The surface this binder covers is the exposed face of a helix, together with the neighbouring N-terminal strand and part of a second helix, on a GNAT family acetyltransferase from Neisseriaceae. The structures and effects described here are plausible predictions from a structural model, with none verified by experiment.

Target sequence: MPFMNITPLRPEHVEPLARALYLQWHDFAPWSSMDKIRAYYAECLNGENLPLAFAAVGKDGALLGSAALKRHDMEEFPQYEYWLGDVFVLPEHRGTGVGGLLIGHCLAAARQMRLPKLYLYTPDVQSVYEKYGWREIATCRHNGETVSVMELVLEGDGQSG

Starting binder: RRRIREIVRFGDLLMFEFEDDEELLIFADDDGTPYVAFYMDGNDAEYVPFEDIEELLEFIEEFLR

The two are predicted to dock like this:
Amino acid sequence: MPFMNITPLRPEHVEPLARALYLQWHDFAPWSSMDKIRAYYAECLNGENLPLAFAAVGKDGALLGSAALKRHDMEEFPQYEYWLGDVFVLPEHRGTGVGGLLIGHCLAAARQMRLPKLYLYTPDVQSVYEKYGWREIATCRHNGETVSVMELVLEGDGQSG
Amino acid sequence: RRRIREIVRFGDLLMFEFEDDEELLIFADDDGTPYVAFYMDGNDAEYVPFEDIEELLEFIEEFLR
Repeated sequence: MPFMNITPLRPEHVEPLARALYLQWHDFAPWSSMDKIRAYYAECLNGENLPLAFAAVGKDGALLGSAALKRHDMEEFPQYEYWLGDVFVLPEHRGTGVGGLLIGHCLAAARQMRLPKLYLYTPDVQSVYEKYGWREIATCRHNGETVSVMELVLEGDGQSG
Repeated sequence: RRRIREIVRFGDLLMFEFEDDEELLIFADDDGTPYVAFYMDGNDAEYVPFEDIEELLEFIEEFLR
């Protein structure tokens, strides 16, 4: 019996997601207004081209969290094309494995799209991503913070196992 | 009946990729205990927690039938 599903982000997910992001992150420029957040996730609803957002959905349809695959998420690194970003678990659902499932789903999706590498940046949770094989390749200032830029190679021989 | 195309490891995540573009993902939790979720047809994933390796193996056997 499934406990949780991960699906493409749907229109009904946008408002609860935007509200939760705004409440926690309104000091971060991309999340600083409800209208900005709604517009961004509306762009993600197409389902075919990056950016693609995914929702973790519990029993009864409750939104648990979200993550996205994006292109060119940092202007400082135009050579890095594909990014994992916007990983967010609603506060009341943290510590239950939702984040890991969202990350795993994004890795599966990125492999199906044949993306060669997947980048991310983080100010403070490098160890979360190191567990999946991401490695820091740079640090820089971004939106007023020092962040680690991390790289994961997705294409390679699949002989581990 | 599913056929494995590739098995890929991303740290604590083991990913089985099937020839029909389905995936089975096996995660370790924070204490190293394996659990599993599987992913069908690229759009939906189901999370299925397991308490021990025997339950996991039974699930995998049924999933592969």

The minibinder lays a sheet across the main helix and pairs its fifth strand with the target's N-terminal strand. It has 65 residues, so higher numbers always belong to the target, and I mark lower-numbered target residues as such. Each trial mutates the baseline, meaning the best binder so far.

Trial 1 changes valine 8 to tryptophan and alanine 45 to tyrosine, and is predicted to weaken binding. Trp8 reaches beyond Arg111 to Leu154, Glu155 and Gly156, while Tyr45 adds contact with His105. However, binder Tyr47 loses its backbone hydrogen bond to target Met4, so the extra bulk may come at the expense of strand pairing.

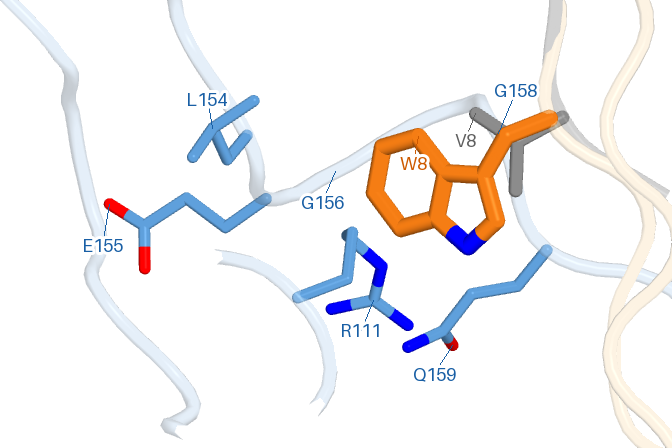
Valine 8 to tryptophan near Arg111 and Leu154, with the old side chain gray, the new one orange and target residues blue. In every panel, a dashed line is a polar contact in that particular model; the description keeps to bonds found in a majority of the models.

In trial 2, arginine 9 to glutamate, phenylalanine 27 to glutamine, asparagine 43 to lysine and aspartate 52 to threonine leave computed binding about level. Gln27 trades packing against Gly100 and Leu101 for a hydrogen bond to the Gly100 backbone. Lys43 keeps target Pro8 and adds target Leu52 and Phe54, while positions 9 and 52 make no lasting contact. The baseline stays.

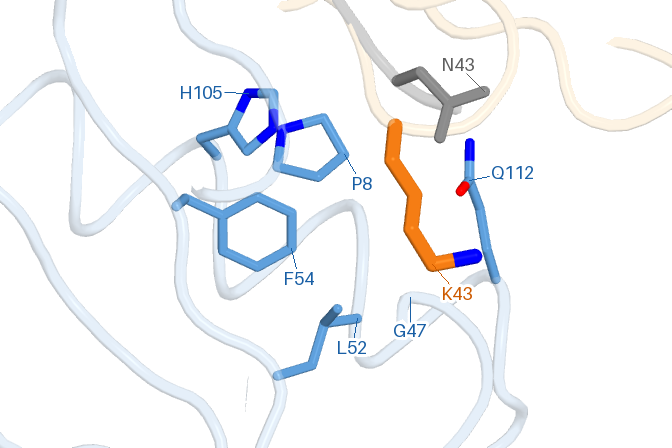
Asparagine 43 to lysine, with target Pro8, Leu52, Phe54 and His105.

Trial 3 combines valine 8 to lysine, aspartate 12 to proline, leucine 13 to valine and phenylalanine 27 to glutamine, and the predicted effect is positive. Pro12 gives up a backbone hydrogen bond to Lys131 but rests against it and Tyr132, which Val13 also touches. Gln27 bonds to the Gly100 backbone and contacts Leu101, and Lys8 lies along Arg111 despite their like charges. Proline may stiffen the loop, though its contribution is not isolated. This becomes the baseline.

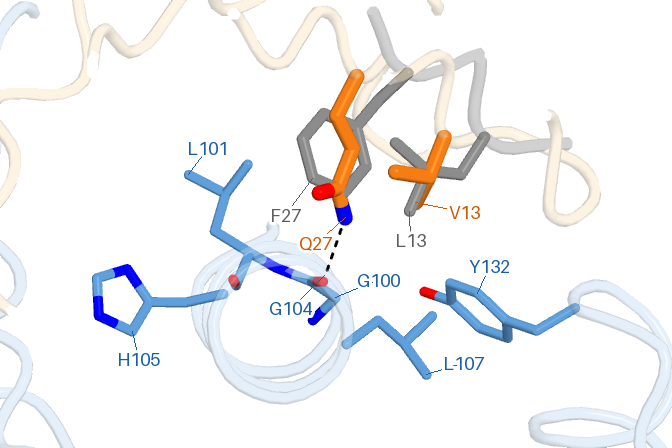
Phenylalanine 27 to glutamine and leucine 13 to valine, with Gly100, Leu101 and Tyr132.

Proline 12 to glutamate and glutamine 27 to glutamate, in trial 4, are predicted to destabilize the complex. Glu12 recovers the backbone bond to Lys131 but loses the proline's packing. Glu27 leaves Gly100 for a salt bridge with Lys131 and a hydrogen bond to Tyr132. Binder Tyr47 meanwhile lets go of target Met4, suggesting a shift that strains the strand pairing.

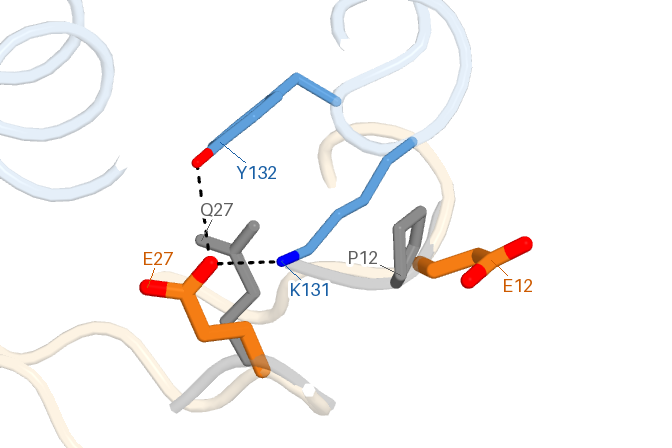
Glutamine 27 and proline 12 to glutamate near Lys131 and Tyr132, with the old binder laid onto the new pose.

Trial 5 makes arginine 5 to asparagine, aspartate 21 to glutamine, glutamate 46 to proline and tyrosine 47 to leucine mutations, and computed binding goes down sharply. No reliable bound arrangement emerges. Tyr47 normally nestles among target Met4, Ile6, Leu101 and His105, and leucine cannot reproduce its hydrogen bond to the histidine. Proline, which lacks a backbone NH, may also distort the pairing strand.

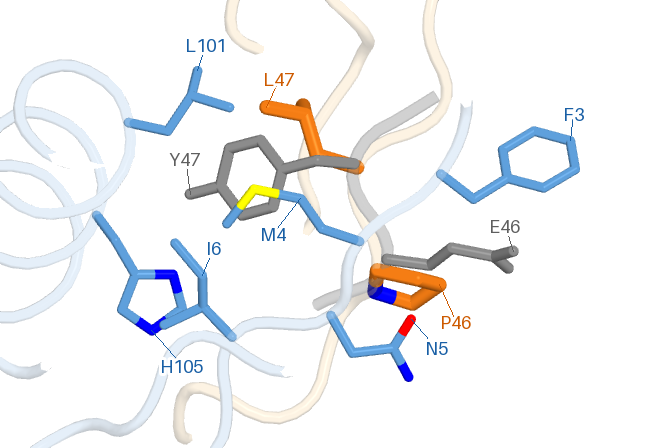
Tyrosine 47 to leucine and glutamate 46 to proline, laid onto the earlier pose beside target Met4, Ile6 and His105.

For trial 6, phenylalanine 10 to leucine, glutamine 27 to glycine and alanine 45 to leucine are predicted to be very damaging. The binder cannot be placed with confidence, so any explanation is tentative. Leucine may underfill the patch that Phe10 covers across Leu107, Arg111, Leu152 and Leu154, while glycine removes the side chain that bonds to Gly100 and could loosen its strand.

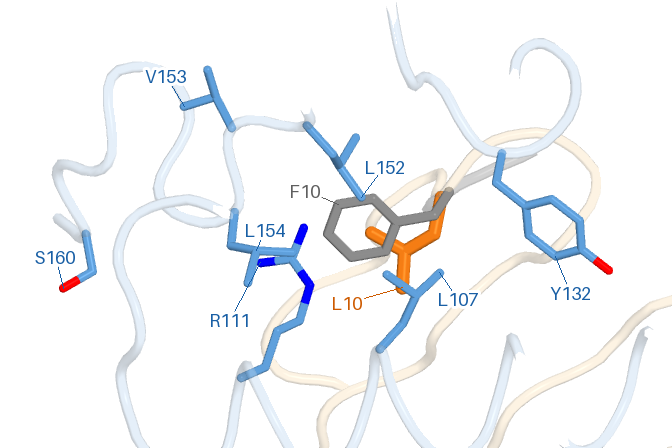
Phenylalanine 10 to leucine, with Leu107, Arg111, Leu152 and Leu154.

Trial 7 brings arginine 5 to methionine, glutamate 6 to glutamine, aspartate 29 to glutamate and valine 48 to alanine, a set predicted to be tolerated. Met5 removes a positive charge near Arg114, and Glu29 reaches Gly97 and Leu101. Against that, Gln6 forfeits a salt bridge with Arg111 and Ala48 only grazes target Phe3. Gains and losses may cancel, and the baseline is unchanged.

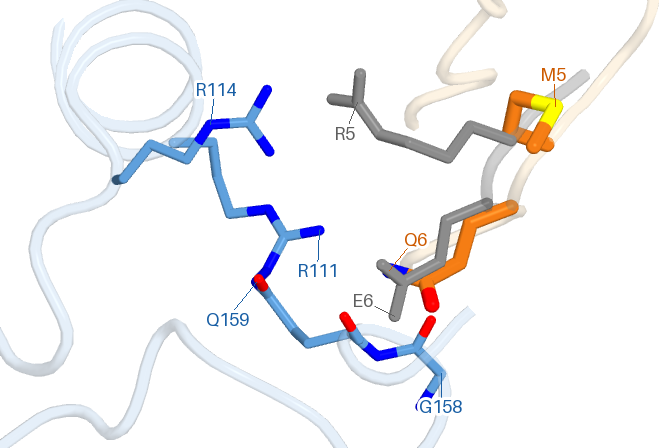
Glutamate 6 to glutamine and arginine 5 to methionine, with Arg111 and Arg114.

With tyrosine 39 to methionine and glycine 42 to isoleucine in trial 8, the predicted effect is neutral. Met39 settles against His105 and Ala108, where this baseline's tyrosine has no stable contact. Ile42 remains peripheral, and binder Gln27 loses its bond to Gly100. Neither mutation is kept.

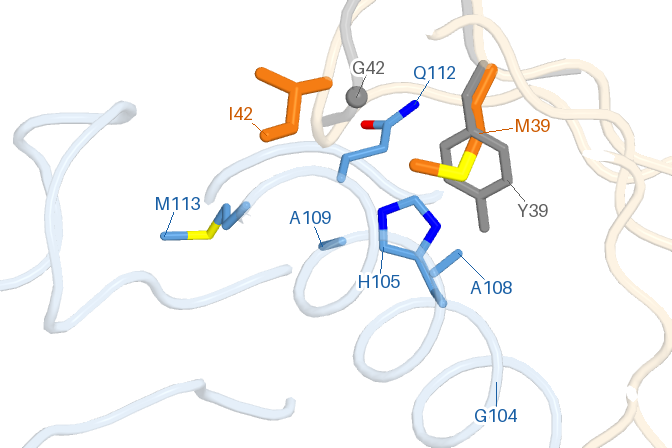
Tyrosine 39 to methionine and glycine 42 to isoleucine, with His105, Ala108 and Gln112.

Trial 9 changes lysine 8 to proline, glutamate 17 to histidine, glutamine 27 to histidine and aspartate 44 to phenylalanine, and is predicted to weaken binding greatly. The model finds no convincing complex. The mutations remove the acids that pair with target Arg111 (Glu17) and target Arg10 (Asp44) and put a proline in the first strand, any of which could contribute.

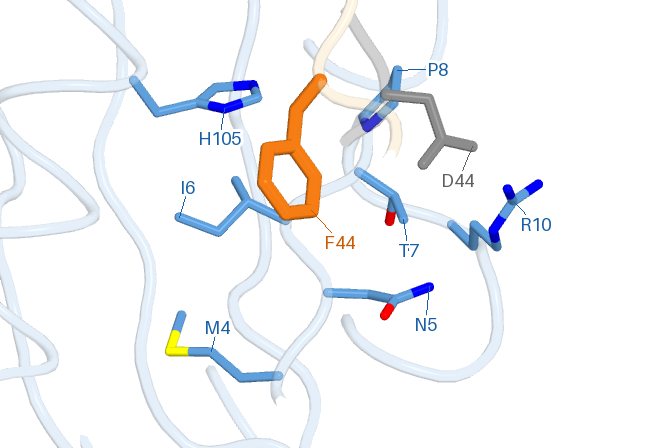
Aspartate 44 to phenylalanine, laid onto the earlier pose near target Thr7 and Arg10.

In trial 10, alanine 37 to glycine and valine 48 to tyrosine are predicted to stabilize the complex. Where valine touches target Phe3, the larger Tyr48 covers target Met1 and Pro2, and binder Tyr35 picks up that phenylalanine. Position 37 has no persistent contact either way. Better coverage of the target's N-terminus is a plausible reason, and both mutations enter the baseline.

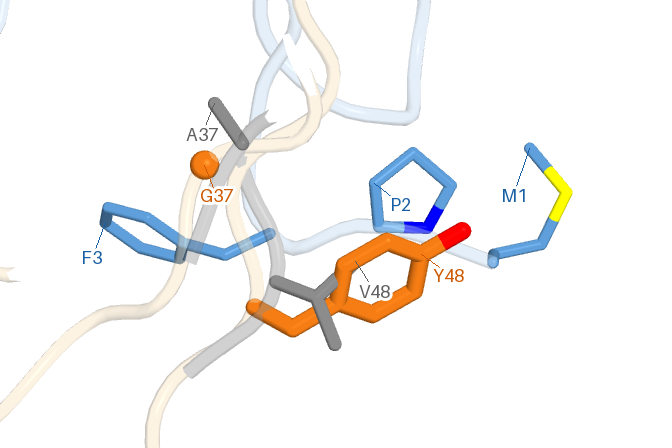
Valine 48 to tyrosine and alanine 37 to glycine, with target Met1, Pro2 and Phe3.

Glycine 11 to glutamate and aspartate 21 to isoleucine make up trial 11, whose predicted effect is strongly negative. Ile21 loses the backbone hydrogen bond to Gln112. Glu11 stays as marginal to the interface as glycine, but nearby binder Glu6 and Lys8 lose their hold on Arg111, and Phe10 leaves Leu107. The loop may need glycine's conformational freedom to position the first strand.

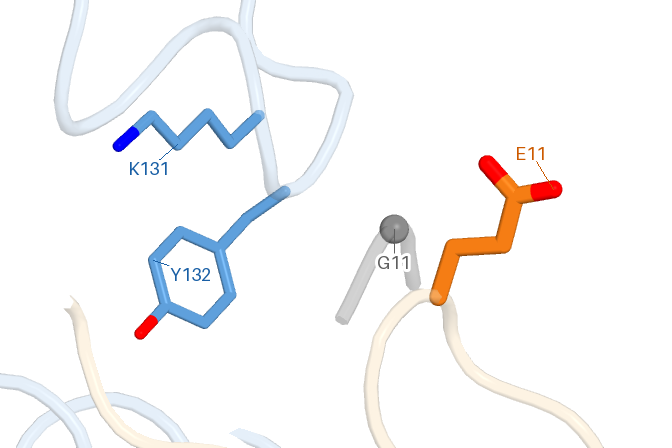
Glycine 11 to glutamate, with Lys131 and Tyr132.

Trial 12 tries phenylalanine 10 to methionine, glutamate 46 to aspartate and tyrosine 47 to arginine, and is predicted to destabilize the complex severely. There is no dependable pose to inspect. Aromatic rings seated on largely hydrophobic patches give way to flexible chains, one of them charged. This fits trials 5 and 6, although neither ring is ever replaced alone.

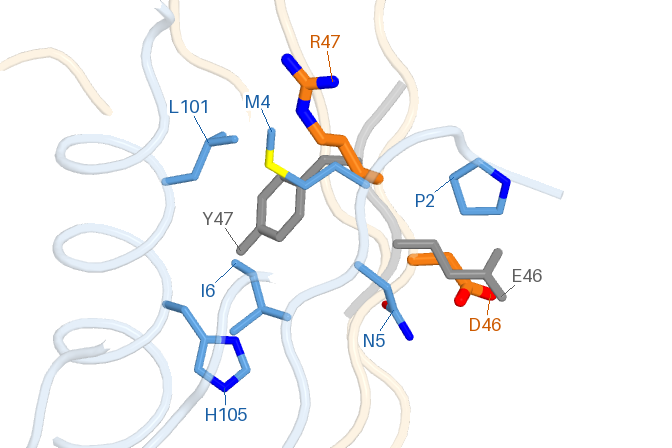
Tyrosine 47 to arginine and glutamate 46 to aspartate, with target Met4, Ile6, Leu101 and His105.

In trial 13, glutamate 23 to isoleucine, tyrosine 39 to methionine and leucine 56 to methionine are predicted to be advantageous. Ile23 keeps Gln112 and adds Ala108, whose exposed methyl group suits a nonpolar partner. Met39 holds His105, Ala108 and Gln112, Met56 is off the interface, and binder Asp21 gains a salt bridge with Arg114. Since Met39 is part of a neutral pair in trial 8, Ile23 is a likely but unproven contributor. All three are carried forward.

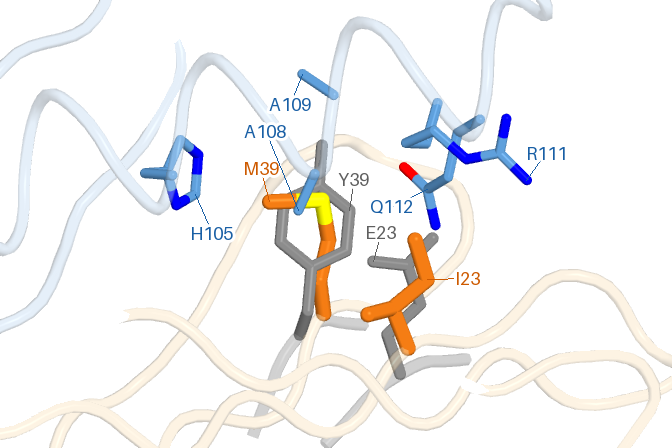
Tyrosine 39 to methionine and glutamate 23 to isoleucine, with His105, Ala108 and Gln112.

Trial 14 takes aspartate 30 to alanine and methionine 39 to phenylalanine, and computed binding goes down. Ala30 cannot form the salt bridge with Lys131. Phe39 keeps His105 and Ala108 but loses Gln112, as does binder Asn43. Either the missing charge or the more rigid side chain could be responsible.

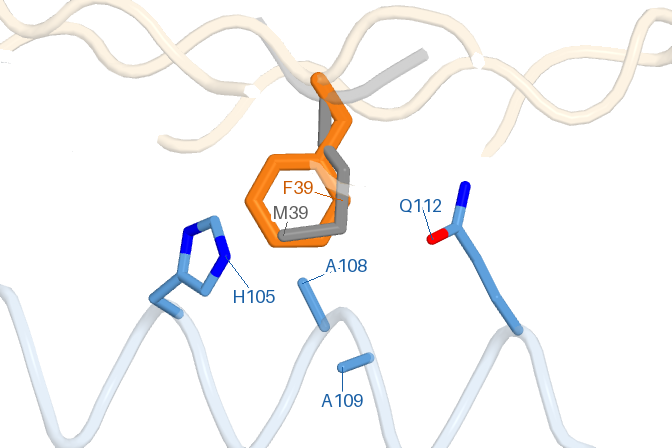
Methionine 39 to phenylalanine, with His105, Ala108 and Gln112.

Glutamine 27 to glutamate, aspartate 29 to glycine, tyrosine 35 to methionine and phenylalanine 50 to tyrosine are predicted to be tolerated in trial 15. Glu27 only brushes the main helix and Tyr50 leaves target Met1, but Met35 still covers Leu101. Binder Asp30 swaps its Lys131 salt bridge for a hydrogen bond to the Gly97 backbone, so that bridge appears replaceable. The baseline stands.

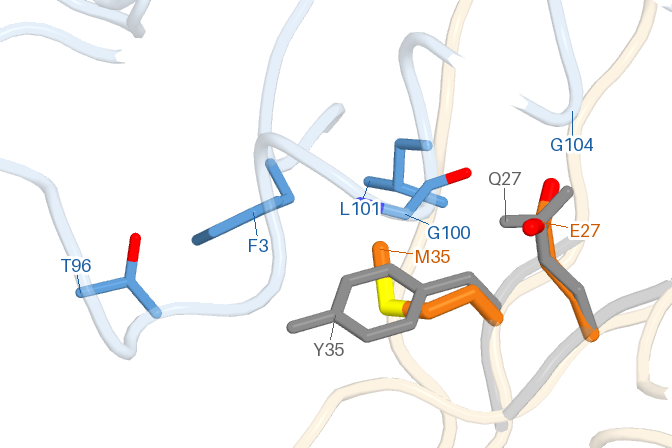
Glutamine 27 to glutamate and tyrosine 35 to methionine, with Gly100, Leu101 and Gly104.

Trial 16 combines proline 12 to valine, glutamine 27 to leucine, tyrosine 48 to glycine and phenylalanine 50 to glycine, and is predicted to be highly damaging. Val12 engages Lys131 and Tyr132, while Leu27 touches Gly100 without the hydrogen bond. The glycines abandon target Met1 and probably make the pairing strand too flexible.

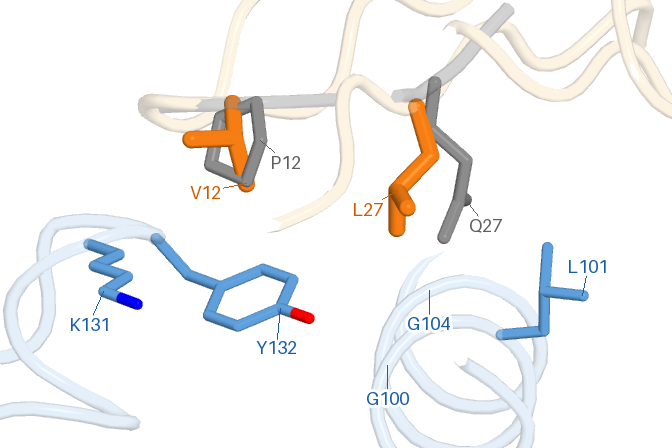
Glutamine 27 to leucine and proline 12 to valine, with Gly100, Lys131 and Tyr132.

After glutamate 17 to asparagine, leucine 25 to alanine and aspartate 44 to tryptophan in trial 17, computed binding goes down steeply. Asn17 offers Arg111 a hydrogen bond in place of a salt bridge. Ala25 no longer reaches Gly104 and Ala108, probably leaving a gap over these small residues at the centre of the interface. Trp44 merely retains contact with target Thr7.

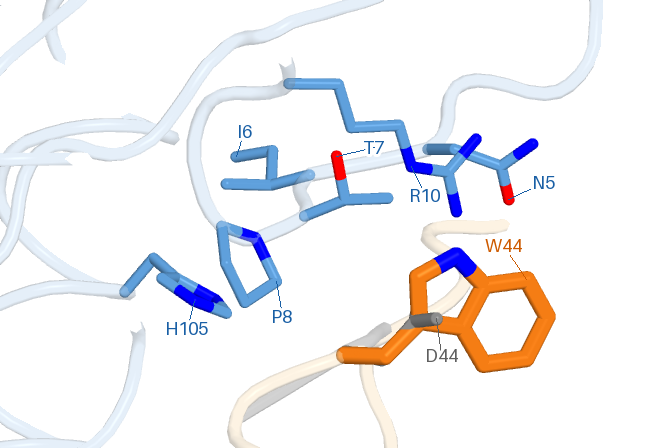
Aspartate 44 to tryptophan, with target Thr7, Pro8 and Arg10.

Trial 18 changes asparagine 43 to lysine and proline 49 to lysine, and is predicted to strengthen binding. Lys43 gives up target Pro8 and a hydrogen bond to Gln112, but its long side chain spans target Leu52, Phe54, Ala109 and Met113. Lys49 touches target Phe3 as proline does and may suit a strand better. Lys43 also appears in the neutral trial 2, so the gain may depend on context or on Lys49. Both are kept.

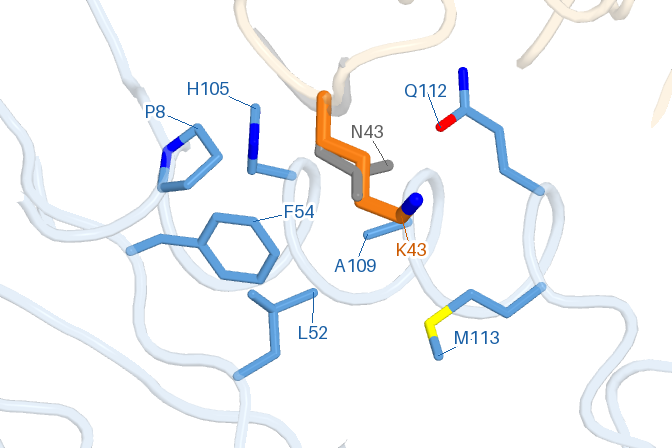
Asparagine 43 to lysine, with target Leu52, Phe54, Ala109 and Met113.

The design from trial 18 is the best overall, with a confidently modelled interface and predicted binding far better than at the start.

Final binder: RRRIREIKRFGPVLMFEFEDDEILLIQADDDGTPYVGFMMDGKDAEYYKFEDIEEMLEFIEEFLR

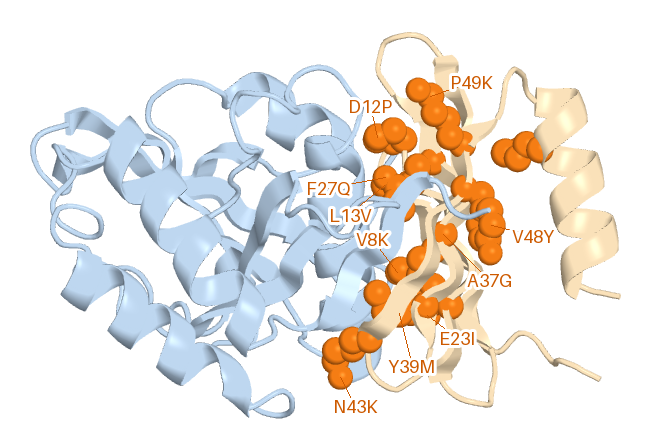
The final complex, with the target pale blue, the binder pale orange and side chains that differ from the start as orange spheres.

For this target, the predictions favor a binder strand that pairs with target Phe3, Met4 and Ile6 through the backbone at positions 45 and 47. They also favor aromatic anchors, with Phe10 on the Leu107, Leu152 and Leu154 patch, Tyr47 beside Leu101 and His105, and Tyr48 over the target's N-terminus. Between them, nonpolar Met15, Ile23, Leu25 and Met39 cover the helix around Gly104 and Ala108.

Around that core, the preferred design has acids at 6, 17, 21 and 30 facing Arg111, Arg114 and Lys131, though the salt bridges from 6 and 30 can be traded away. It also has a hydrogen bond donor at 27 for the Gly100 backbone, compact Pro12 and Val13 against Tyr132, and a long side chain at 43.

The predictions disfavor new prolines within strands, glycines in the pairing strand, replacing Gly11, Phe10 or Tyr47, and shrinking Leu25 while neutralizing Glu17. These mutations are always tested alongside others, so the overall pattern is firmer than the case for any one residue.